Side-chain replacements in a nanobody against a DUF7661 domain-containing protein

The target was a DUF7661 domain-containing protein, with the sequence: MRFDIYRRLQLDIEREAGQWAVYQSVAGKRVRAGEIVIPADVAEDELAAYLDDLYHEMARPGDSVTRVA

The starting nanobody, numbered sequentially like the target, was: EVQLVESGGGLVQPGGSLTLSCAASGFTFSDSYMAWYRQAPGKKRELVAGILRSGRASYMDSVKGRFTISRDNAKNSVYLQMNSLRAEDTAVYYCATYRPSDDSEQPFLLTPLWGQGTLVTVSS

Predicted structure:
Amino acid sequence: MRFDIYRRLQLDIEREAGQWAVYQSVAGKRVRAGEIVIPADVAEDELAAYLDDLYHEMARPGDSVTRVA
Amino acid sequence: EVQLVESGGGLVQPGGSLTLSCAASGFTFSDSYMAWYRQAPGKKRELVAGILRSGRASYMDSVKGRFTISRDNAKNSVYLQMNSLRAEDTAVYYCATYRPSDDSEQPFLLTPLWGQGTLVTVSS
Repeated sequence: MRFDIYRRLQLDIEREAGQWAVYQSVAGKRVRAGEIVIPADVAEDELAAYLDDLYHEMARPGDSVTRVA
Repeated sequence: EVQLVESGGGLVQPGGSLTLSCAASGFTFSDSYMAWYRQAPGKKRELVAGILRSGRASYMDSVKGRFTISRDNAKNSVYLQMNSLRAEDTAVYYCATYRPSDDSEQPFLLTPLWGQGTLVTVSS
């Protein structure tokens, strides 16, 4: 799955061994965002809202988290 | 300056209960995701529970049903109610939030910020 954060970055989120694994593109490199942990009980359709809360300090009026793939 | 101050740790018997508190300052608490992490001796720091701005809580499987995270936005505080404690819950517990990185090579990478921690020891 791929999510767009406020039109400023994209995160890939995959289910790996029963856990959510988060990857981020930084300066053209894909980086495991190992410091971001999403509990396994967060449903797939809740991920956009979860990410919006994690990044909320960076939000401007009208910014949203959307699934793009 | 962002500050997180944990309190409420102590020695407790297996099966006992303990409430941890975290006082937060230096940011808009009501707009923030908050979490508790813990670190047992010789282990990596791990997420225990998180709570959204809305109050929606999520838990790691090892604590689900035993621990409850809550927040009080009027007091800029987050809490962890720990019930049915086990020896494996022995750890330093950290209150945490995510902050944007100020690393110019990773400007939107979130990093956790945490306090000094409070020790919980579960022993007979």

All structures were computed, and every statement about binding is a prediction drawn from a modeled interface, not a measurement.

Following p.Leu52Tyr and p.Tyr98Leu, the nanobody was predicted to bind about as tightly as the starting design, which remained the baseline. In CDR2, Tyr52 lay against target Tyr50 and Asp53, as leucine had. In CDR3, Leu98 lost the tyrosine's hydrogen bond to the target Glu35 backbone and only grazed target Leu54. New contacts from binder Thr28 and Asp31 to target Glu57 may have compensated.

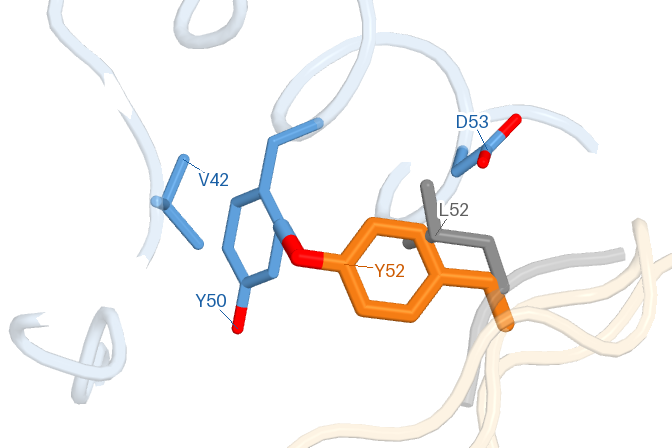
Replacement p.Leu52Tyr, with the old side chain in gray, the new one in orange, and target Val42, Tyr50 and Asp53 in blue. Here and below, any dashes link polar atoms that lie close in one sampled model; the discussion ignores those that don't recur across predictions.

Modeling placed the CDR1 mutant p.Asp31Arg level with the baseline. Both side chains rested against target His56, suggesting that charge mattered little here. Elsewhere, binder Arg53 lost its hold on that histidine, while binder Arg56 gained a hydrogen bond to the target Asp41 backbone.

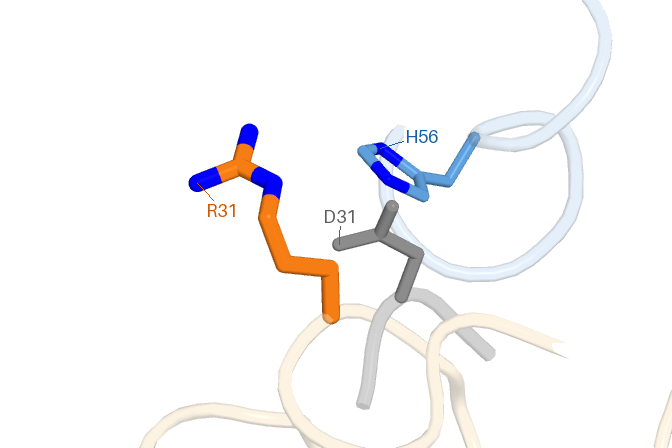
Replacement p.Asp31Arg beside target His56.

The combination of p.Ser54Ile, p.Gln106Leu and p.Pro112Ile appeared inconsequential for predicted binding. Ile54 in CDR2 stayed at the fringe of target Asp53, while Leu106 and Ile112 in CDR3 met target Val26 and Glu35, respectively, like their predecessors. The more hydrophobic side chains found no new partners.

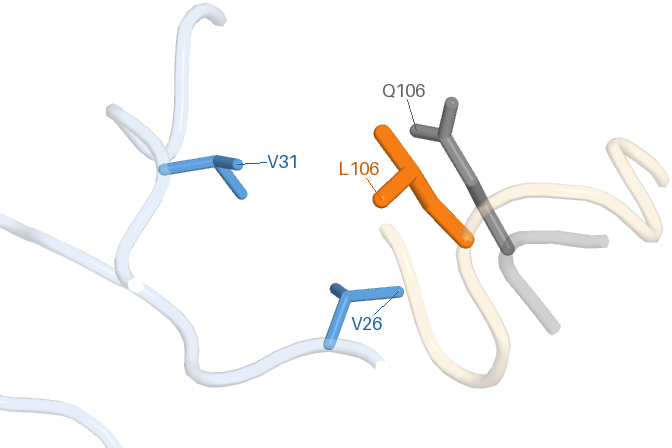
Replacement p.Gln106Leu with target Val26 and Val31.

With p.Arg53Lys, p.Arg56Ser and p.Gln106Tyr in place, the binder matched the baseline in predicted affinity. In CDR2, Lys53 preserved the salt bridges to target Asp52 and Asp53 but not the contact with His56, and Ser56 gave up the salt bridge to target Glu46. Tyr106 left target Val26 without settling elsewhere. The lost contacts seemed dispensable in this combination.

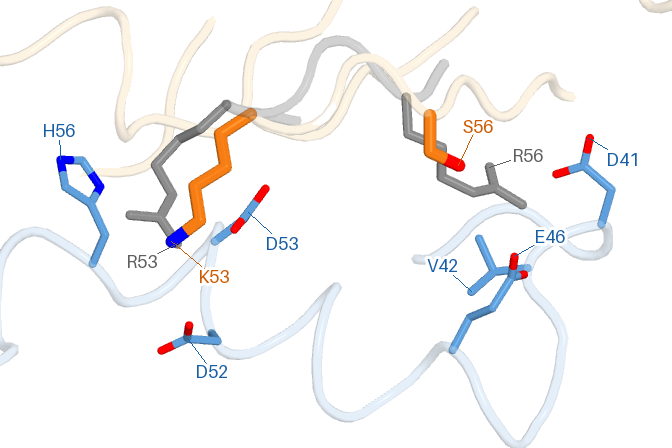
Replacements p.Arg53Lys and p.Arg56Ser with target Glu46, Asp52, Asp53 and His56.

Following p.Tyr98Arg, p.Arg99Lys and p.Leu109Phe in CDR3, binding was expected to be about as tight as in the baseline. The nanobody shifted on the target, and the salt bridge to target Glu57 passed from binder position 99 to Arg98, which did not retain the tyrosine's bond to target Glu35. Phe109 reached target Leu9, but binder Leu110 parted from target Leu54, so gains and losses may have balanced.

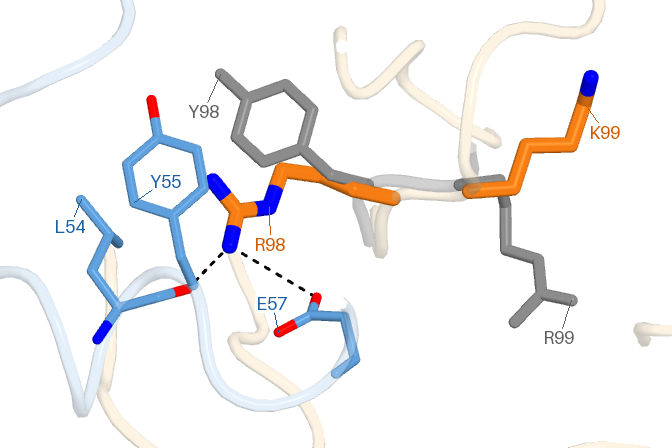
Replacements p.Tyr98Arg and p.Arg99Lys near target Leu54, Tyr55 and Glu57, with the old binder superimposed on the new pose.

The calculation put the mutant carrying p.Arg53Lys, p.Phe108Leu and p.Leu109Tyr on a par with the baseline. In CDR3, Leu108 kept the phenylalanine's contacts with target Arg8, Leu9 and Met58 and extended to Ile5, Tyr6 and Tyr55. Tyr109 only brushed target Glu35, and Lys53 this time lacked the salt bridges to target Asp52 and Asp53, possibly offsetting the broader packing.

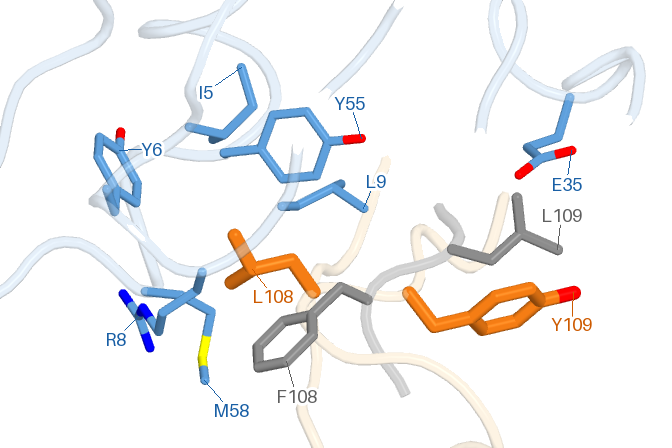
Replacements p.Phe108Leu and p.Leu109Tyr with target Ile5, Tyr6, Arg8, Leu9, Glu35, Tyr55 and Met58.

The pair p.Tyr33Phe and p.Arg53Lys appeared neutral for modeled binding. Phe33 in CDR1 could not form the hydrogen bond to target Tyr50, but its ring still lay against target Tyr50, Asp53 and Leu54, implying that the hydroxyl was expendable. Lys53 retained the arginine's salt bridges and let go of target His56.

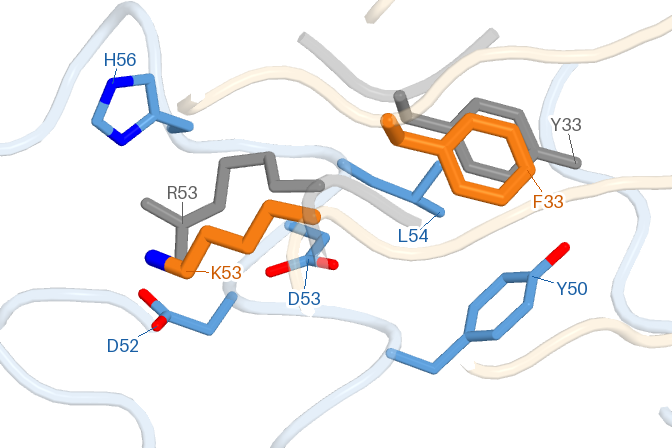
Replacements p.Arg53Lys and p.Tyr33Phe with target Tyr50, Asp52, Asp53, Leu54 and His56.

With p.Tyr33Arg, p.Tyr98Asn and p.Arg99Tyr in place, the binder was predicted to underperform the baseline. No reliable arrangement of the complex emerged, leaving the new contacts unknown. The replacements removed the aromatic rings that had covered target Leu54 and the charge that had paired with target Glu57, and any of these losses could have contributed.

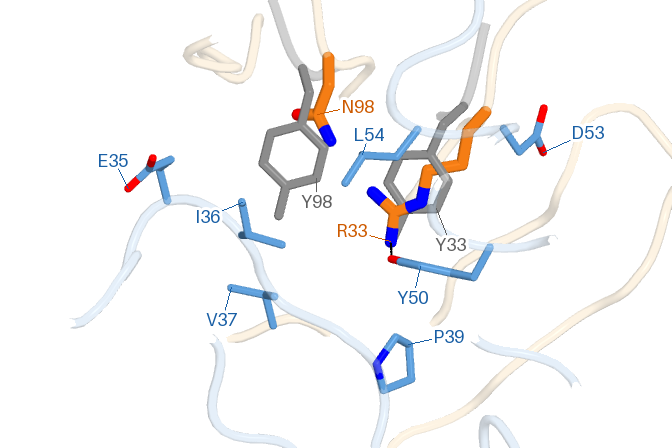
Replacements p.Tyr33Arg and p.Tyr98Asn with target Glu35, Tyr50, Asp53 and Leu54.

Following p.Arg99Ile, p.Phe108Tyr and p.Leu110Asp in CDR3, the nanobody was expected to bind less tightly. It could not be positioned on the target with confidence. Binder Leu110 had rested on target Leu54 and Tyr55, where burying a carboxylate would probably be costly, but that effect was not separated from the loss of the Arg99 salt bridge or the added hydroxyl at position 108.

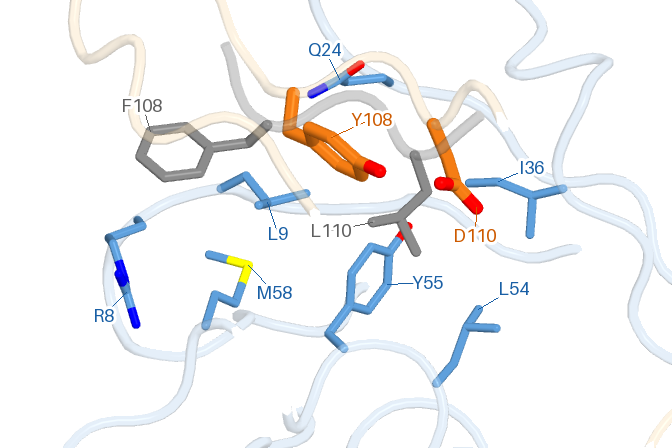
Replacements p.Phe108Tyr and p.Leu110Asp with target Arg8, Leu9, Leu54, Tyr55 and Met58.

Modeling ranked the single replacement p.Tyr98Asp below the baseline. The binding geometry was uncertain, but the tyrosine had contacted target Glu35 and Leu54, and a short acidic side chain would plausibly suit neither a like charge nor a hydrophobic neighbor. Because leucine and arginine had been tolerated here in combinations, the negative charge was a likelier cause than loss of the ring.

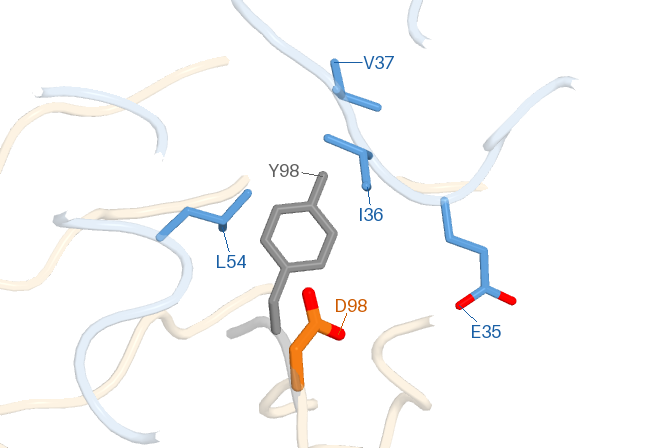
Replacement p.Tyr98Asp with target Glu35, Ile36, Val37 and Leu54.

Together, p.Pro107Thr, p.Phe108Asp and p.Pro112Ile in CDR3 appeared to make little difference to predicted binding. Thr107 formed a backbone hydrogen bond to target Gln24, where proline had made no lasting contact. Asp108 withdrew from target Arg8, Leu9 and Met58, and Ile112 maintained the packing against target Glu35.

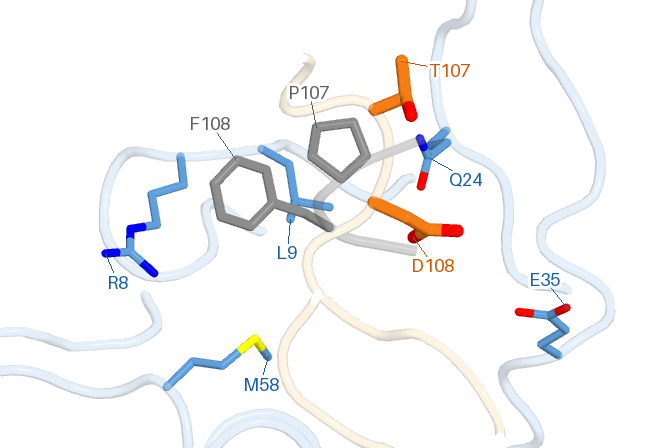
Replacements p.Phe108Asp and p.Pro107Thr with target Arg8, Leu9, Gln24, Glu35 and Met58.

With p.Phe108Asp alone, the binder equaled the baseline, still the starting design, in computed affinity. Asp108 touched target Arg8 and Met58 but lost Leu9, and binder Arg53 lost its backbone hydrogen bond to target Asp53. The phenyl ring was apparently not essential, and the positive charge of target Arg8 may have made an acid tolerable, although no salt bridge was seen.

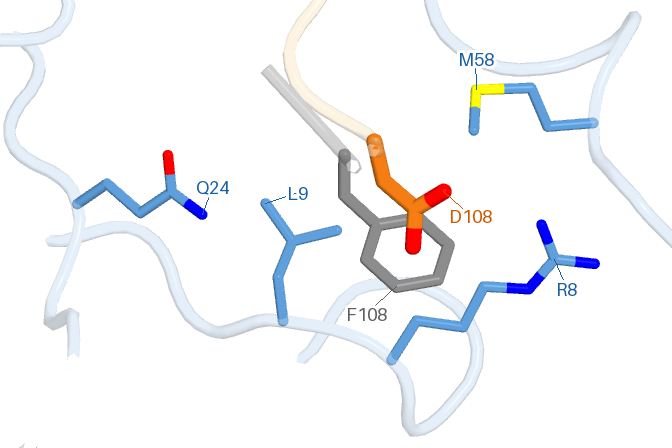
Replacement p.Phe108Asp with target Arg8, Leu9, Gln24 and Met58.

Following p.Pro100Lys and p.Leu109Gln in CDR3, the nanobody was predicted to bind more tightly, and this mutant became the baseline. Lys100 kept the proline's contact with target Met58 and added a backbone hydrogen bond to target Glu57. Gln109 hydrogen-bonded to target Gln24, which leucine had only skimmed, and binder Phe108 now also reached target Ile5 and Tyr55. Removing a proline frees a backbone amide and may have let the loop seat better, but neither replacement was tested alone.

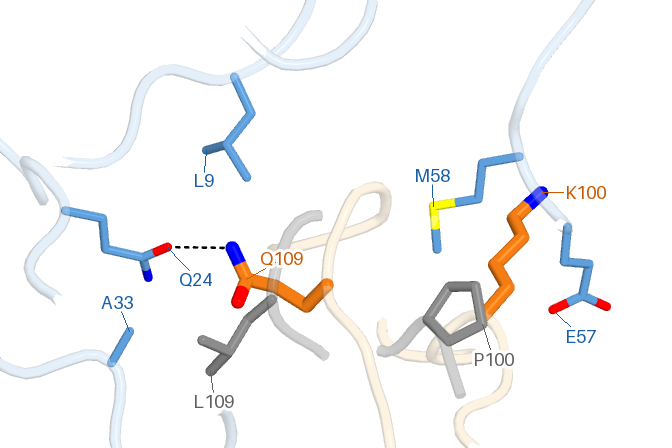
Replacements p.Pro100Lys and p.Leu109Gln with target Leu9, Gln24, Ala33, Glu57 and Met58.

The calculation placed the mutant with p.Ser58Tyr, p.Lys100Tyr and p.Gln109Ser level with the new baseline, and it was not carried forward. In CDR2, where serine had touched only target Pro39, Tyr58 also covered target Asp41, Val42, Glu46 and Tyr50 and hydrogen-bonded to Glu46. However, Tyr100 and Ser109 lacked the bonds to target Glu57 and Gln24, and binder Phe108 retreated from target Ile5 and Tyr55. A gain in one loop may have canceled a loss in the other.

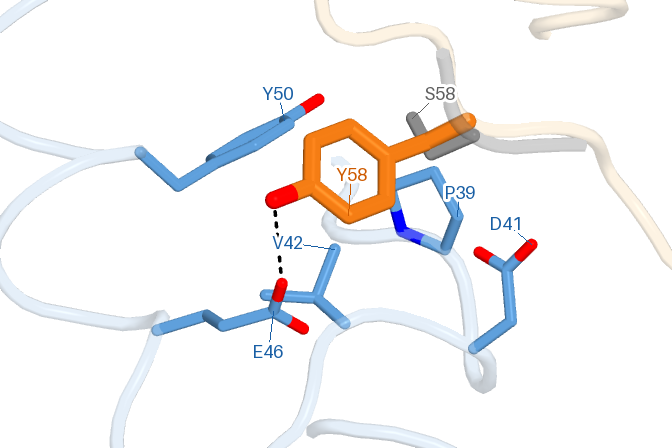
Replacement p.Ser58Tyr with target Pro39, Asp41, Val42, Glu46 and Tyr50.

The pair p.Tyr98Lys and p.Gln109Pro appeared detrimental to predicted binding. Lys98 lost the hydrogen bond to the target Glu35 backbone and made only marginal contacts, while Pro109 exchanged the bond to target Gln24 for packing against target Leu9 and Tyr55. Binder Tyr33 also came away from target Tyr50 and Asp53, suggesting a disturbance that spread beyond CDR3.

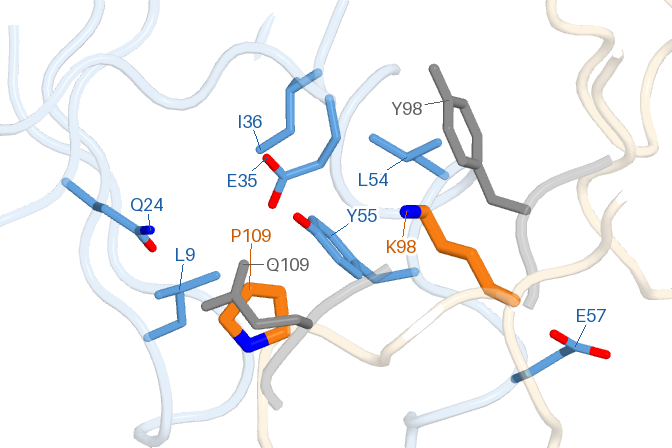
Replacements p.Tyr98Lys and p.Gln109Pro with target Leu9, Gln24, Glu35, Leu54, Tyr55 and Glu57.

With p.Phe108Met in place, the binder outperformed the baseline in predicted affinity and succeeded it. Met108 touched the same target residues as phenylalanine, namely Ile5, Arg8, Leu9, Tyr55 and Met58, and binder Lys100 gained packing against target Glu57. These similar contacts did not fully explain the gain, though a flexible thioether side chain may have fitted the largely hydrophobic patch better than a rigid ring.

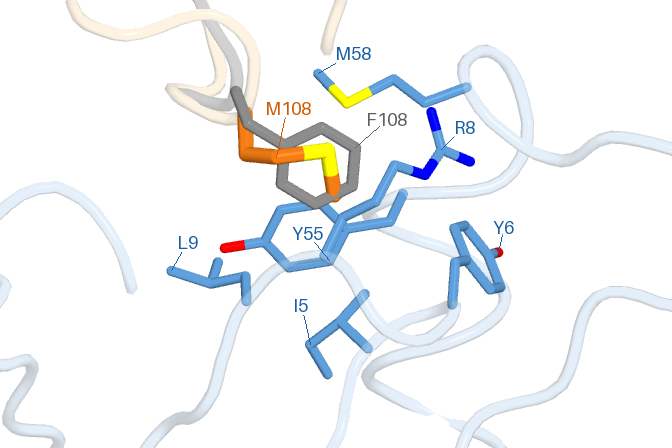
Replacement p.Phe108Met with target Ile5, Tyr6, Arg8, Leu9, Tyr55 and Met58.

Following p.Arg56Lys, p.Tyr98Lys and p.Pro112Thr, the nanobody was expected to bind more tightly than the Met108 baseline, and all three were retained. Lys56 kept the salt bridge to target Glu46 but lost a hydrogen bond to the target Asp41 backbone. Lys98 gave up target Leu54, preserved the bond to the target Glu35 backbone and added a salt bridge to that glutamate. Thr112 also hydrogen-bonded to it, whereas the baseline's proline had no stable partner. Since Lys98 had earlier featured in a less favorable mutant with Pro109, its value probably depended on the surrounding loop.

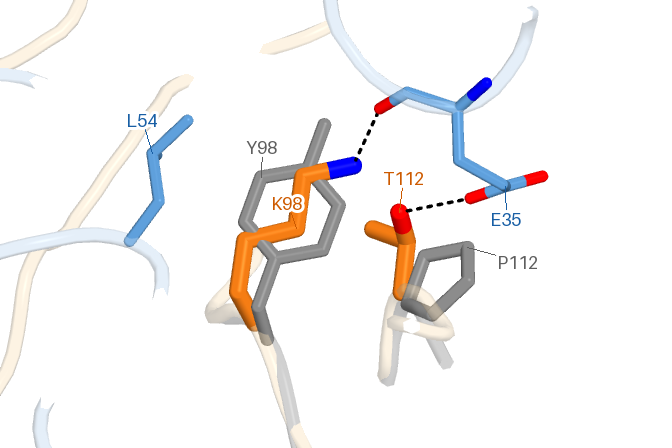
Replacements p.Tyr98Lys and p.Pro112Thr with target Glu35 and Leu54.

This last mutant was the best overall, with a confidently modeled interface and far better predicted binding than the starting design. It carried p.Arg56Lys, p.Tyr98Lys, p.Pro100Lys, p.Phe108Met, p.Leu109Gln and p.Pro112Thr, although the bond from Gln109 to target Gln24 did not persist in its structure.

Its sequence was: EVQLVESGGGLVQPGGSLTLSCAASGFTFSDSYMAWYRQAPGKKRELVAGILRSGKASYMDSVKGRFTISRDNAKNSVYLQMNSLRAEDTAVYYCATKRKSDDSEQPMQLTTLWGQGTLVTVSS

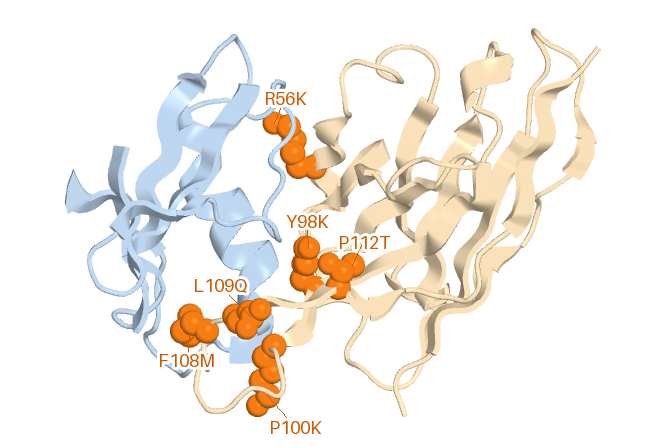
The final complex, with the target in pale blue, the binder in pale orange and side chains that differ from the start as orange spheres.

Overall, the predictions favored a binder that covered the target's hydrophobic surfaces and met its acidic residues with positive charge. Packing came from an aromatic ring at binder position 33 against target Tyr50, Asp53 and Leu54, supported by binder Leu52, and from binder Leu110 against target Leu54 and Tyr55. Framework Leu47 and Met60 covered target Val37 and Pro39. At binder position 108, methionine against target Ile5, Arg8, Leu9, Tyr55 and Met58 gave the only predicted gain traced to a single replacement.

The favored polar contacts paired basic residues at binder positions 53, 56, 64 and 99 with target Asp52 and Asp53, Glu46, Asp41 and Glu57, respectively, although not every bridge was indispensable. Binder Lys100 was favored together with Gln109, and Lys98 and Thr112, both directed at target Glu35, together with Lys56. The predictions argued against aspartate at binder position 98 and against pairing Lys98 with Pro109. Less certainly, because other replacements accompanied them, they also disfavored arginine in place of binder Tyr33 and aspartate in place of binder Leu110.